# Editing an antibody against ribosomal protein uS8

The target is small ribosomal subunit protein uS8 from Fokinia.

Target sequence: MSLNSIFCDSITRIRNACMVKRDFTILQYSKLLVNLLNLLKTEGYIEGFEIFEERKGVRFIKVTLKYYHSQSVIKKIGVVSRPGCKVYTGADRIPRYMDGLGTVILSTPKGLLPDREAREMKVGGEVLAVVL

Starting antibody Fv, numbered sequentially along each chain: VH: QVQLQESGPGLVKPSQTLSLTCTVSGGSISSSGELWSWIRQPPGKGLEWIGVIAVGGLTDYSPSLKSRVSISWDTSKNQFSLKLSSVTPADTAVYYCARLPNPVLDDDKEYWGQGTMVTVSS VL: QSALTQPPSVSGTPGQSVTISCAGANNFILLYMSVSWYQQLPGTAPKLMIYKVSKRPSGIPDRFSGSKSGNTASLTISGLQAEDEADYYCASDIGNLRVVFGTGTKLTVL

The predicted pose of the binder on its target:
């Protein structure tokens, strides 16, 4: 399974787990996903995550999902940039998601950033995903 | 309060499709967080989880049965259904429908149907 | 083969404590997953006895207790009574909506 396939599958797993109100979900390991999950945790969308090995060299991530009054904190999450249709933006044209109520997640030369930080740092990049 | 009732034929011939329906009363099957499951138990054997349907029509199935099983629902009739294709005598079992607990809802509530015996025989 | 293995049978006398084990087939399944315990009386549907490793549903006597250590979960029944004679199953949510049941244990009260 390619890295982009793992990323898209993981976003789908998170979305489905939130919709069904699961307390956690299990993702395949990738460094991109660890960076995404750190961003989601810092932005308050998830409680946290931990990496574990099933056996030597086979790693997974347990993501603990966040709820407020039994309602998922993540309302929407989706992939923007796909292998056959990559989406890029310049620093001055970073899009807003849900009129700024959501977060746009960018892959930049400075790392994986939410749109707020990308604007502040004046960097553009690949628009990977959105979350609300 | 919530009650589940299995219905369907008790005898199915080999190679045919086993089809069961679970009727839910006293609550809506389309509520978020509800996990509507099928479980079976061959005579004298243990419980085997078959699969689940949840909000948005999301399904998941036991890997050993995935190629032969589908679960669907009809929210207007408050029913969910199991189809198991290409049955053999090994599929003879008591079939249960159930609502399994959801820890996010801080919910120790579970509901099981009474079970229905399905025999696969010529 | 089931991902959760239980002894086929255990026995005890009234008033004793018995423990039923549930071991994950791989070293990590129960380290990271929750476990539940079900009682099944003859001819009836299973009944939830323990969820979230150690929590009892309303109406379940406190002589039923659950614990987990490493990749092994345990159901302990203290003050064993004749009506406790049943089949017992552990179960675990193994991610992405999937559930697995253990192999089952017949408890005989002598």
């Amino acid at each position: 399974m390619s890295l982009n396939s793992i990323f898209c599958d993981s976003i789908t797993r998170i979305r489905n787990a939130c919709m069904v109100k699961r307390d956690f979900t299990i993702l395949q390991y990738s460094k991109l996903l660890v960076n995404l999950l750190n961003l989601l945790k810092t932005e308050g969308y998830i409680e946290g995550f931990e990496i574990f090995e099933e056996r030597k060299g086979v790693r997974f991530i347990k993501v603990t999902l966040k709820y407020y009054h039994s309602q998922s904190v993540i309302k929407k999450i989706g992939v923007v940039s796909r292998p056959g249709c990559k989406v890029y933006t310049g620093a001055d044209r970073i899009p807003r998601y849900m009129d700024g109520l959501g977060t746009v997640i960018l892959s930049t030369p400075k790392g994986l950033l939410p749109d707020r930080e990308a604007r502040e740092m004046k960097v553009g990049g690949e628009v990977l995903a959105v979350v609300l | 309060q919530v009650q589940l009732q299995e219905s369907g034929p008790g005898l199915v011939k080999p190679s045919q499709t086993l089809s069961l329906t679970c009727t839910v009363s006293g609550g809506s099957i389309s509520s978020s967080g509800e996990l509507w499951s099928w479980i079976r138990q061959p005579p004298g054997k243990g419980l085997e989880w078959i699969g689940v349907i949840a909000v948005g029509g999301l399904t998941d199935y036991s890997p050993s049965l995935k190629s032969r099983v589908s679960i669907s629902w009809d929210t207007s009739k408050n029913q969910f259904s199991l189809k198991l294709s290409s049955v053999t005598p090994a599929d003879t079992a008591v079939y249960y429908c159930a609502r399994l607990p959801n820890p996010v809802l801080d919910d120790d509530k579970e509901y099981w149907g009474q079970g229905t015996m399905v025999t696969v025989s010529s | 083969q089931s991902a959760l293995t239980q002894p086929p049978s255990v026995s005890g006398t009234p008033g004793q404590s018995v423990t039923i084990s549930c071991a994950g087939a791989n070293n990590f399944i129960l380290l990271y997953m929750s476990v539940s315990w079900y009682q099944q009386l003859p001819g009836t549907a299973p009944k939830l006895m323990i969820y979230k490793v150690s929590k009892r549903p309303s109406g379940i006597p406190d002589r039923f207790s659950g614990s987990k250590s490493g990749n092994t979960a345990s159901l302990t029944i203290s003050g064993l009574q004749a009506e406790d004679e049943a089949d017992y199953y552990c179960a675990s949510d193994i991610g992405n909506l999937r559930v697995v049941f253990g192999t089952g244990t017949k408890l005989t009260v002598l």

Every structure and binding outcome here is a computed prediction, not a measurement.

## Heavy Val55→Pro

Heavy Val55, in CDR-H2, rests against Met19 and Val20 on a target helix. As far as predicted binding goes, proline here is highly detrimental, and no reliable complex emerges. Proline is also nonpolar, but its ring restricts the backbone and may bend the loop away from the helix. The starting design remains the incumbent.

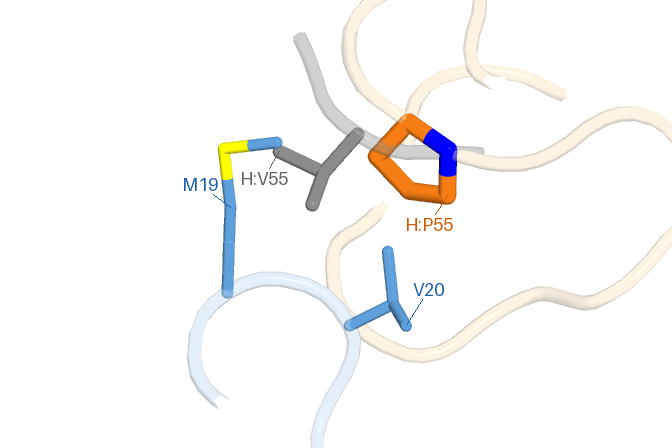
Heavy Val55→Pro beside Met19 and Val20, with the old side chain gray, the new one orange and target residues blue. Dashes in these pictures mark polar contacts in a single prediction; the text goes by what most predictions agree on, which may be fewer bonds.

## Heavy Val104→Tyr / light Phe28→His

Heavy Val104, in CDR-H3, nestles among the target's Lys21, Arg22, Asp23 and Tyr67, while light Phe28, in CDR-L1, touches target Glu54. The pair seems to hurt predicted binding badly, leaving the antibody's position uncertain. Tyrosine may crowd the loops that accommodate valine, or histidine may replace the greasier phenyl ring poorly. Neither swap is kept.

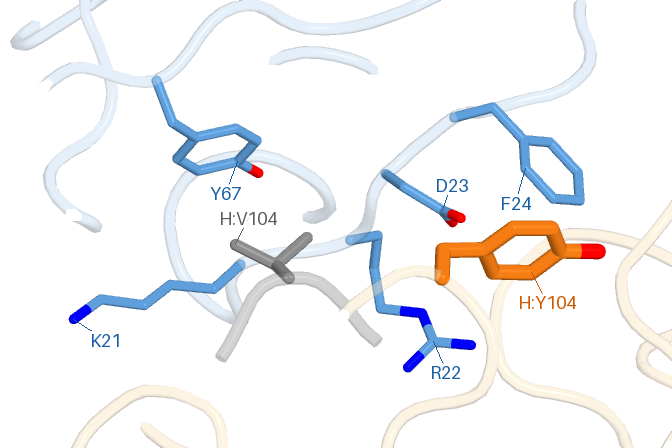
Heavy Val104→Tyr, overlaid on the incumbent's pose, with target Lys21, Arg22, Asp23, Phe24 and Tyr67.

## Heavy Leu58→Phe

Heavy Leu58, in CDR-H2, meets Asn16 and Met19 on the target helix. With phenylalanine, modelled binding deteriorates sharply versus the incumbent, and no convincing arrangement is found. Hydrophobicity alone seems insufficient: a broad, rigid ring may not fit where branched leucine does. Leucine stays.

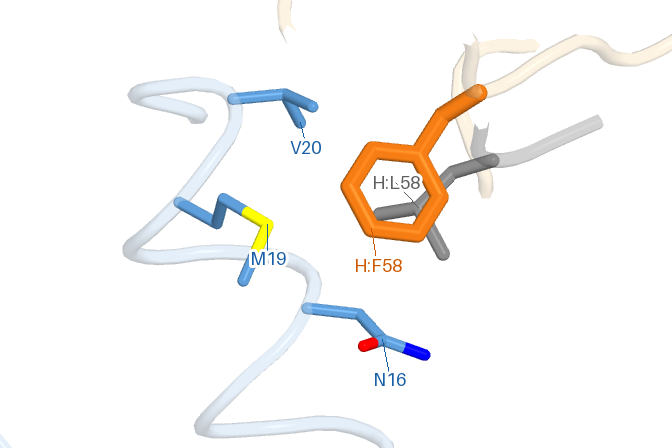
Heavy Leu58→Phe near target Asn16, Met19 and Val20.

## Heavy Asn102→Glu / light Tyr32→Gly

Heavy Asn102, in CDR-H3, hydrogen-bonds to the target backbone at Val20 and Lys21. Light Tyr32, in CDR-L1, lies against target Glu50 and Phe52, and its backbone hydrogen-bonds to target Lys62.

Judged against the incumbent, the pair confers greatly diminished predicted binding, with no dependable placement. Glutamate lacks asparagine's side-chain hydrogen-bond donor, and glycine removes a whole aromatic surface. Either could be responsible, and both are dropped.

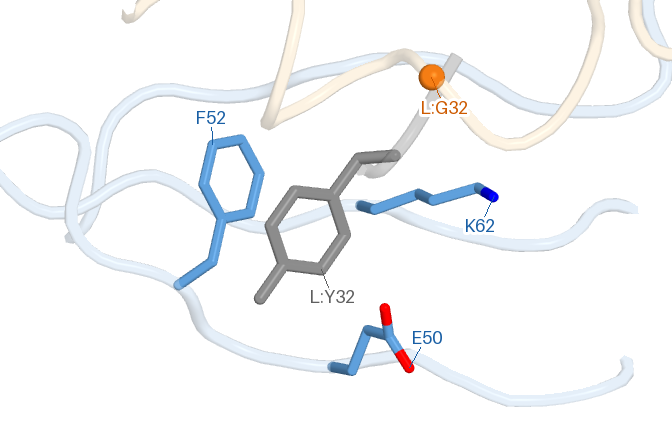
Light Tyr32→Gly, overlaid on the incumbent's pose, with target Glu50, Phe52 and Lys62.

## Heavy Ser32→Asp / heavy Leu35→Arg / light Tyr32→Phe

In CDR-H1, heavy Ser32 hydrogen-bonds to the backbone of target Met19 and touches Lys21, while heavy Leu35 grazes target Val20 and Arg22. Light Tyr32 leans on the target's Glu50 and Phe52.

The modelling suggests that these swaps greatly loosen binding, and it settles on no clear complex. Aspartate loses serine's donor hydroxyl, arginine brings positive charge toward target Arg22, and phenylalanine lacks tyrosine's hydroxyl. Their effects cannot be separated here, and the incumbent stands.

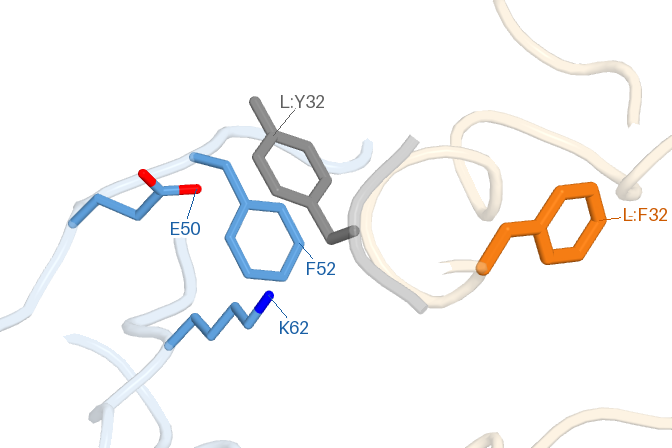
Light Tyr32→Phe, overlaid on the incumbent's pose, with target Glu50, Phe52 and Lys62.

## Light Phe28→Leu

Light Phe28 touches Glu54 on a target strand. Benchmarked against the incumbent, the leucine variant ranks far lower for predicted binding and cannot be placed with confidence. That modest contact hardly explains so large a drop. The phenyl ring may also help shape CDR-L1, and it is retained.

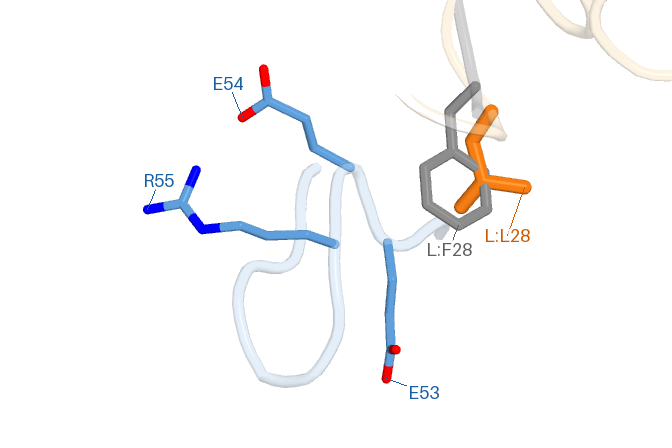
Light Phe28→Leu near target Glu53, Glu54 and Arg55.

## Heavy Asp60→Asn / light Ile94→Leu

Neither heavy Asp60, in CDR-H2, nor light Ile94, in CDR-L3, keeps a steady hold on the target. For predicted binding, the combination is beneficial, and it becomes the incumbent.

Heavy Asn60 still makes no steady contact, and light Leu94 only brushes target Phe24 and Ile26. Nearby, however, light Asp93 now touches Phe24 and light Asn96 hydrogen-bonds to the Ile26 backbone, while heavy Asn102 gives up its bond to target Val20. CDR-L3 may sit better against the target strand, though neither swap can take the credit alone.

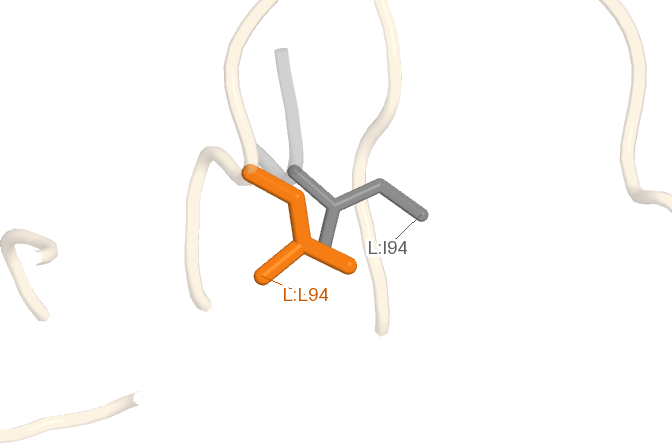
Light Ile94→Leu, with no target residue close enough to draw.

## Heavy Asn102→Ser / light Asp93→Tyr

Heavy Asn102 still hydrogen-bonds to the backbone of target Lys21. Light Asp93 forms a salt bridge with target Arg22 and touches Phe24. These swaps appear to hurt predicted binding severely, and no trustworthy complex results. Serine may be too short to reach the backbone, while tyrosine trades the charge pair for bulk. Both are discarded, with the blame unresolved.

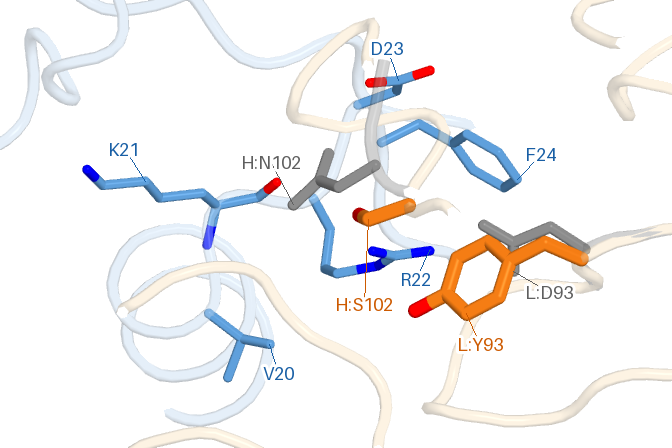
Heavy Asn102→Ser / light Asp93→Tyr, overlaid on the incumbent's pose, with target Val20 through Phe24.

## Light Ile29→Lys / light Leu31→Arg / light Met33→Phe

All three sit in CDR-L1. Light Ile29 and Leu31 have no lasting target contact, while light Met33 lies on the target's Phe24 and Ile26. Modelled binding improves over the incumbent, and all three swaps carry forward.

Light Phe33 keeps methionine's partners and adds target Phe52, plausibly covering this hydrophobic strand surface more fully. Light Lys29 reaches target Glu54, a suitable neighbour for a positive charge, although no salt bridge appears. Light Arg31 finds no steady partner. The gain belongs to the set.

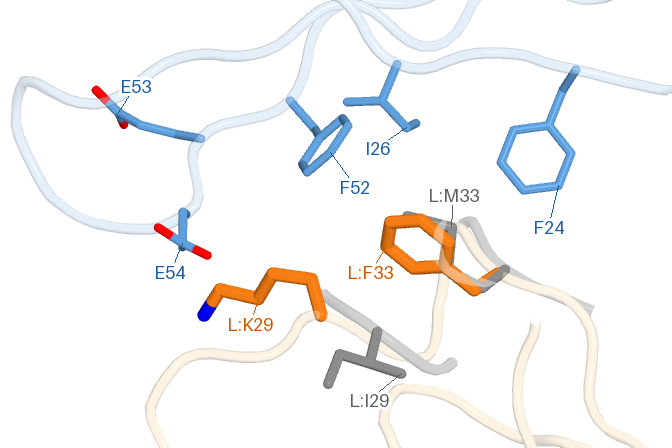
Light Met33→Phe / light Ile29→Lys with target Phe24, Ile26, Phe52, Glu53 and Glu54.

## Light Tyr32→Asp

Light Tyr32 continues to cover target Glu50 and Phe52, with its backbone bonded to Lys62. Relative to the incumbent, aspartate confers much weaker predicted binding and is dropped.

The backbone bond and a contact with Phe52 survive, but a negative charge now sits close to Glu50. Light Asp93 also loses touch with target Phe24. Repulsion and lost aromatic surface probably both matter. The earlier glycine and phenylalanine swaps came with other changes, so they cannot settle what the ring contributes.

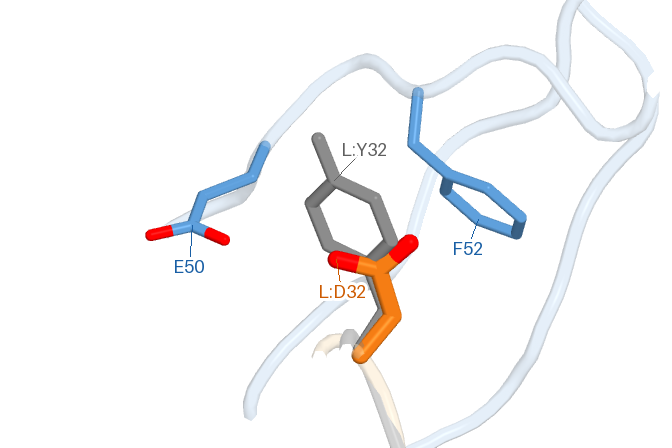
Light Tyr32→Asp beside target Glu50 and Phe52.

## Heavy Leu35→Arg

Heavy Leu35 now rests against target Arg22. The modelling indicates that arginine, this time on its own, loosens binding drastically and leaves the docking unresolved. A long, positive side chain likely crowds and repels Arg22. This swap could also have been enough to sink the earlier triple that contained it. Leucine stays.

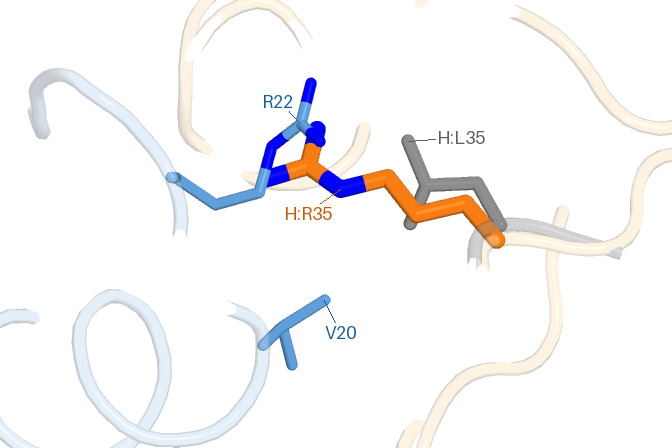
Heavy Leu35→Arg, overlaid on the incumbent's pose, with target Val20 and Arg22.

## Light Leu97→Val

Light Leu97, in CDR-L3, sits against target Val20 and Arg22. Compared with the incumbent, the valine variant ranks far lower for expected binding, with no well-defined complex. Valine is a carbon shorter and branches nearer the backbone, so it may fall short of that surface. The incumbent holds.

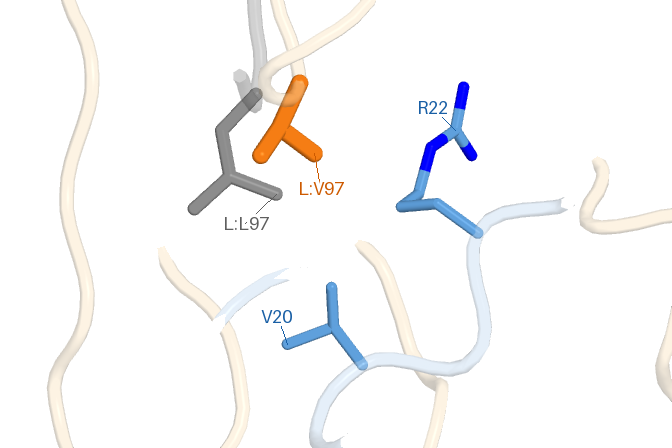
Light Leu97→Val beside target Val20 and Arg22.

## Heavy Leu58→Gln / heavy Val104→Tyr / light Asn27→Leu

Heavy Leu58 touches target Asn16 and Met19, and heavy Val104 meets the target loops at Lys21 to Asp23 and Tyr67. Light Asn27, in CDR-L1, contacts target Glu54. In terms of predicted binding, the trio is strongly detrimental and is not kept.

The antibody docks differently. Heavy Gln58 touches target Pro109 and Gly124, hydrogen-bonding to the latter's backbone, heavy Tyr104 meets target Lys110, and light Leu27 has no steady contact. The move suggests that the original fit is spoiled. Tyrosine at heavy 104 has now featured in two poor designs, though never alone.

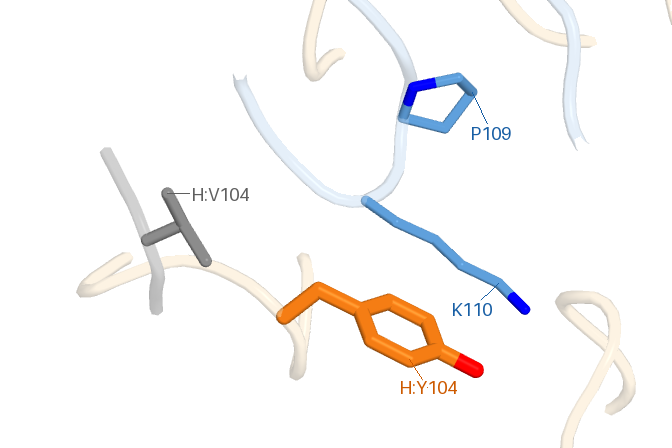
Heavy Val104→Tyr near target Pro109 and Lys110, with the incumbent overlaid on the variant's pose.

## Heavy Gly33→Phe

Heavy Gly33, in CDR-H1, skims the target from Met19 through Arg22. Phenylalanine seems to do great harm to predicted binding, and no credible placement emerges. There may be no room for a ring, or the loop may need glycine's backbone freedom. Glycine stays.

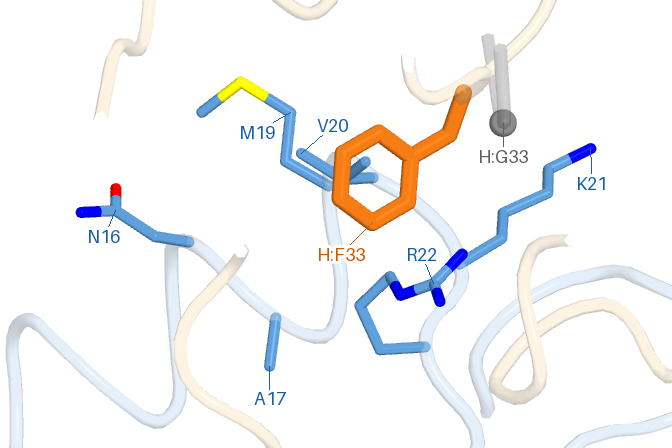
Heavy Gly33→Phe, overlaid on the incumbent's pose, with target Asn16, Ala17 and Met19 through Arg22.

## Light Ser34→Pro

Light Ser34, in CDR-L1, makes no consistent target contact. With proline, modelled binding improves over the incumbent, and the swap is kept.

Light Pro34 lies against target Phe24. Elsewhere, heavy Leu105 regains a contact with target Lys21, and light Asp93 no longer sits close to the like-charged target Asp23. Proline's ring suits an aromatic neighbour and may also steady the loop.

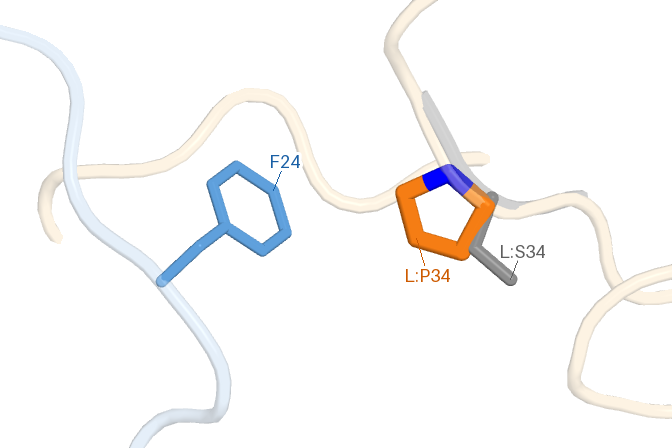
Light Ser34→Pro beside target Phe24.

## The final design

The best design combines heavy Asp60→Asn with light Ile29→Lys / Leu31→Arg / Met33→Phe / Ser34→Pro / Ile94→Leu. Its predicted binding is far better than the starting antibody's, and its interface is modelled with confidence.

Final sequence: VH: QVQLQESGPGLVKPSQTLSLTCTVSGGSISSSGELWSWIRQPPGKGLEWIGVIAVGGLTNYSPSLKSRVSISWDTSKNQFSLKLSSVTPADTAVYYCARLPNPVLDDDKEYWGQGTMVTVSS VL: QSALTQPPSVSGTPGQSVTISCAGANNFKLRYFPVSWYQQLPGTAPKLMIYKVSKRPSGIPDRFSGSKSGNTASLTISGLQAEDEADYYCASDLGNLRVVFGTGTKLTVL

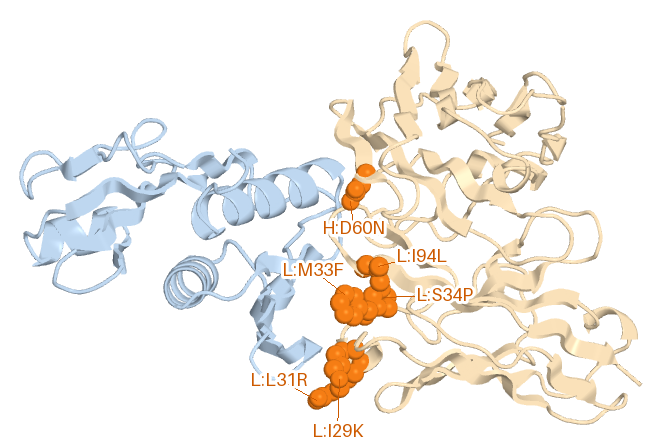
The whole final complex, with the target pale blue, the antibody pale orange and side chains that differ from the start as orange spheres.

## What this target wants

Along the target's Asn16 to Arg22 stretch, the predictions favor aliphatic side chains of the right size: valine at heavy 55 and leucine at heavy 35, heavy 58 and light 97, with glycine at heavy 33. Proline, arginine, phenylalanine, valine and phenylalanine, respectively, each cost heavily on their own.

The best model also keeps backbone hydrogen bonds from heavy Ser32 and Asn102 to target Met19 and Lys21, the salt bridge from light Asp93 to target Arg22, and compact heavy Val104 among the target loops. These positions were only changed in combination, so their individual importance is less certain.

The room for predicted gains seems to lie on the target's strands. The favored designs cover Phe24, Ile26 and Phe52 with the rings of light Tyr32, Phe33 and Pro34, place light Lys29 by Glu54, and let light Asn96 hydrogen-bond to Thr25 and the Ile26 backbone. Light Phe28 looks worth keeping, though it is not among the final contacts.

Above all, the predictions argue against extra bulk beside the target helix, positive charge facing target Arg22 and negative charge facing target Glu50.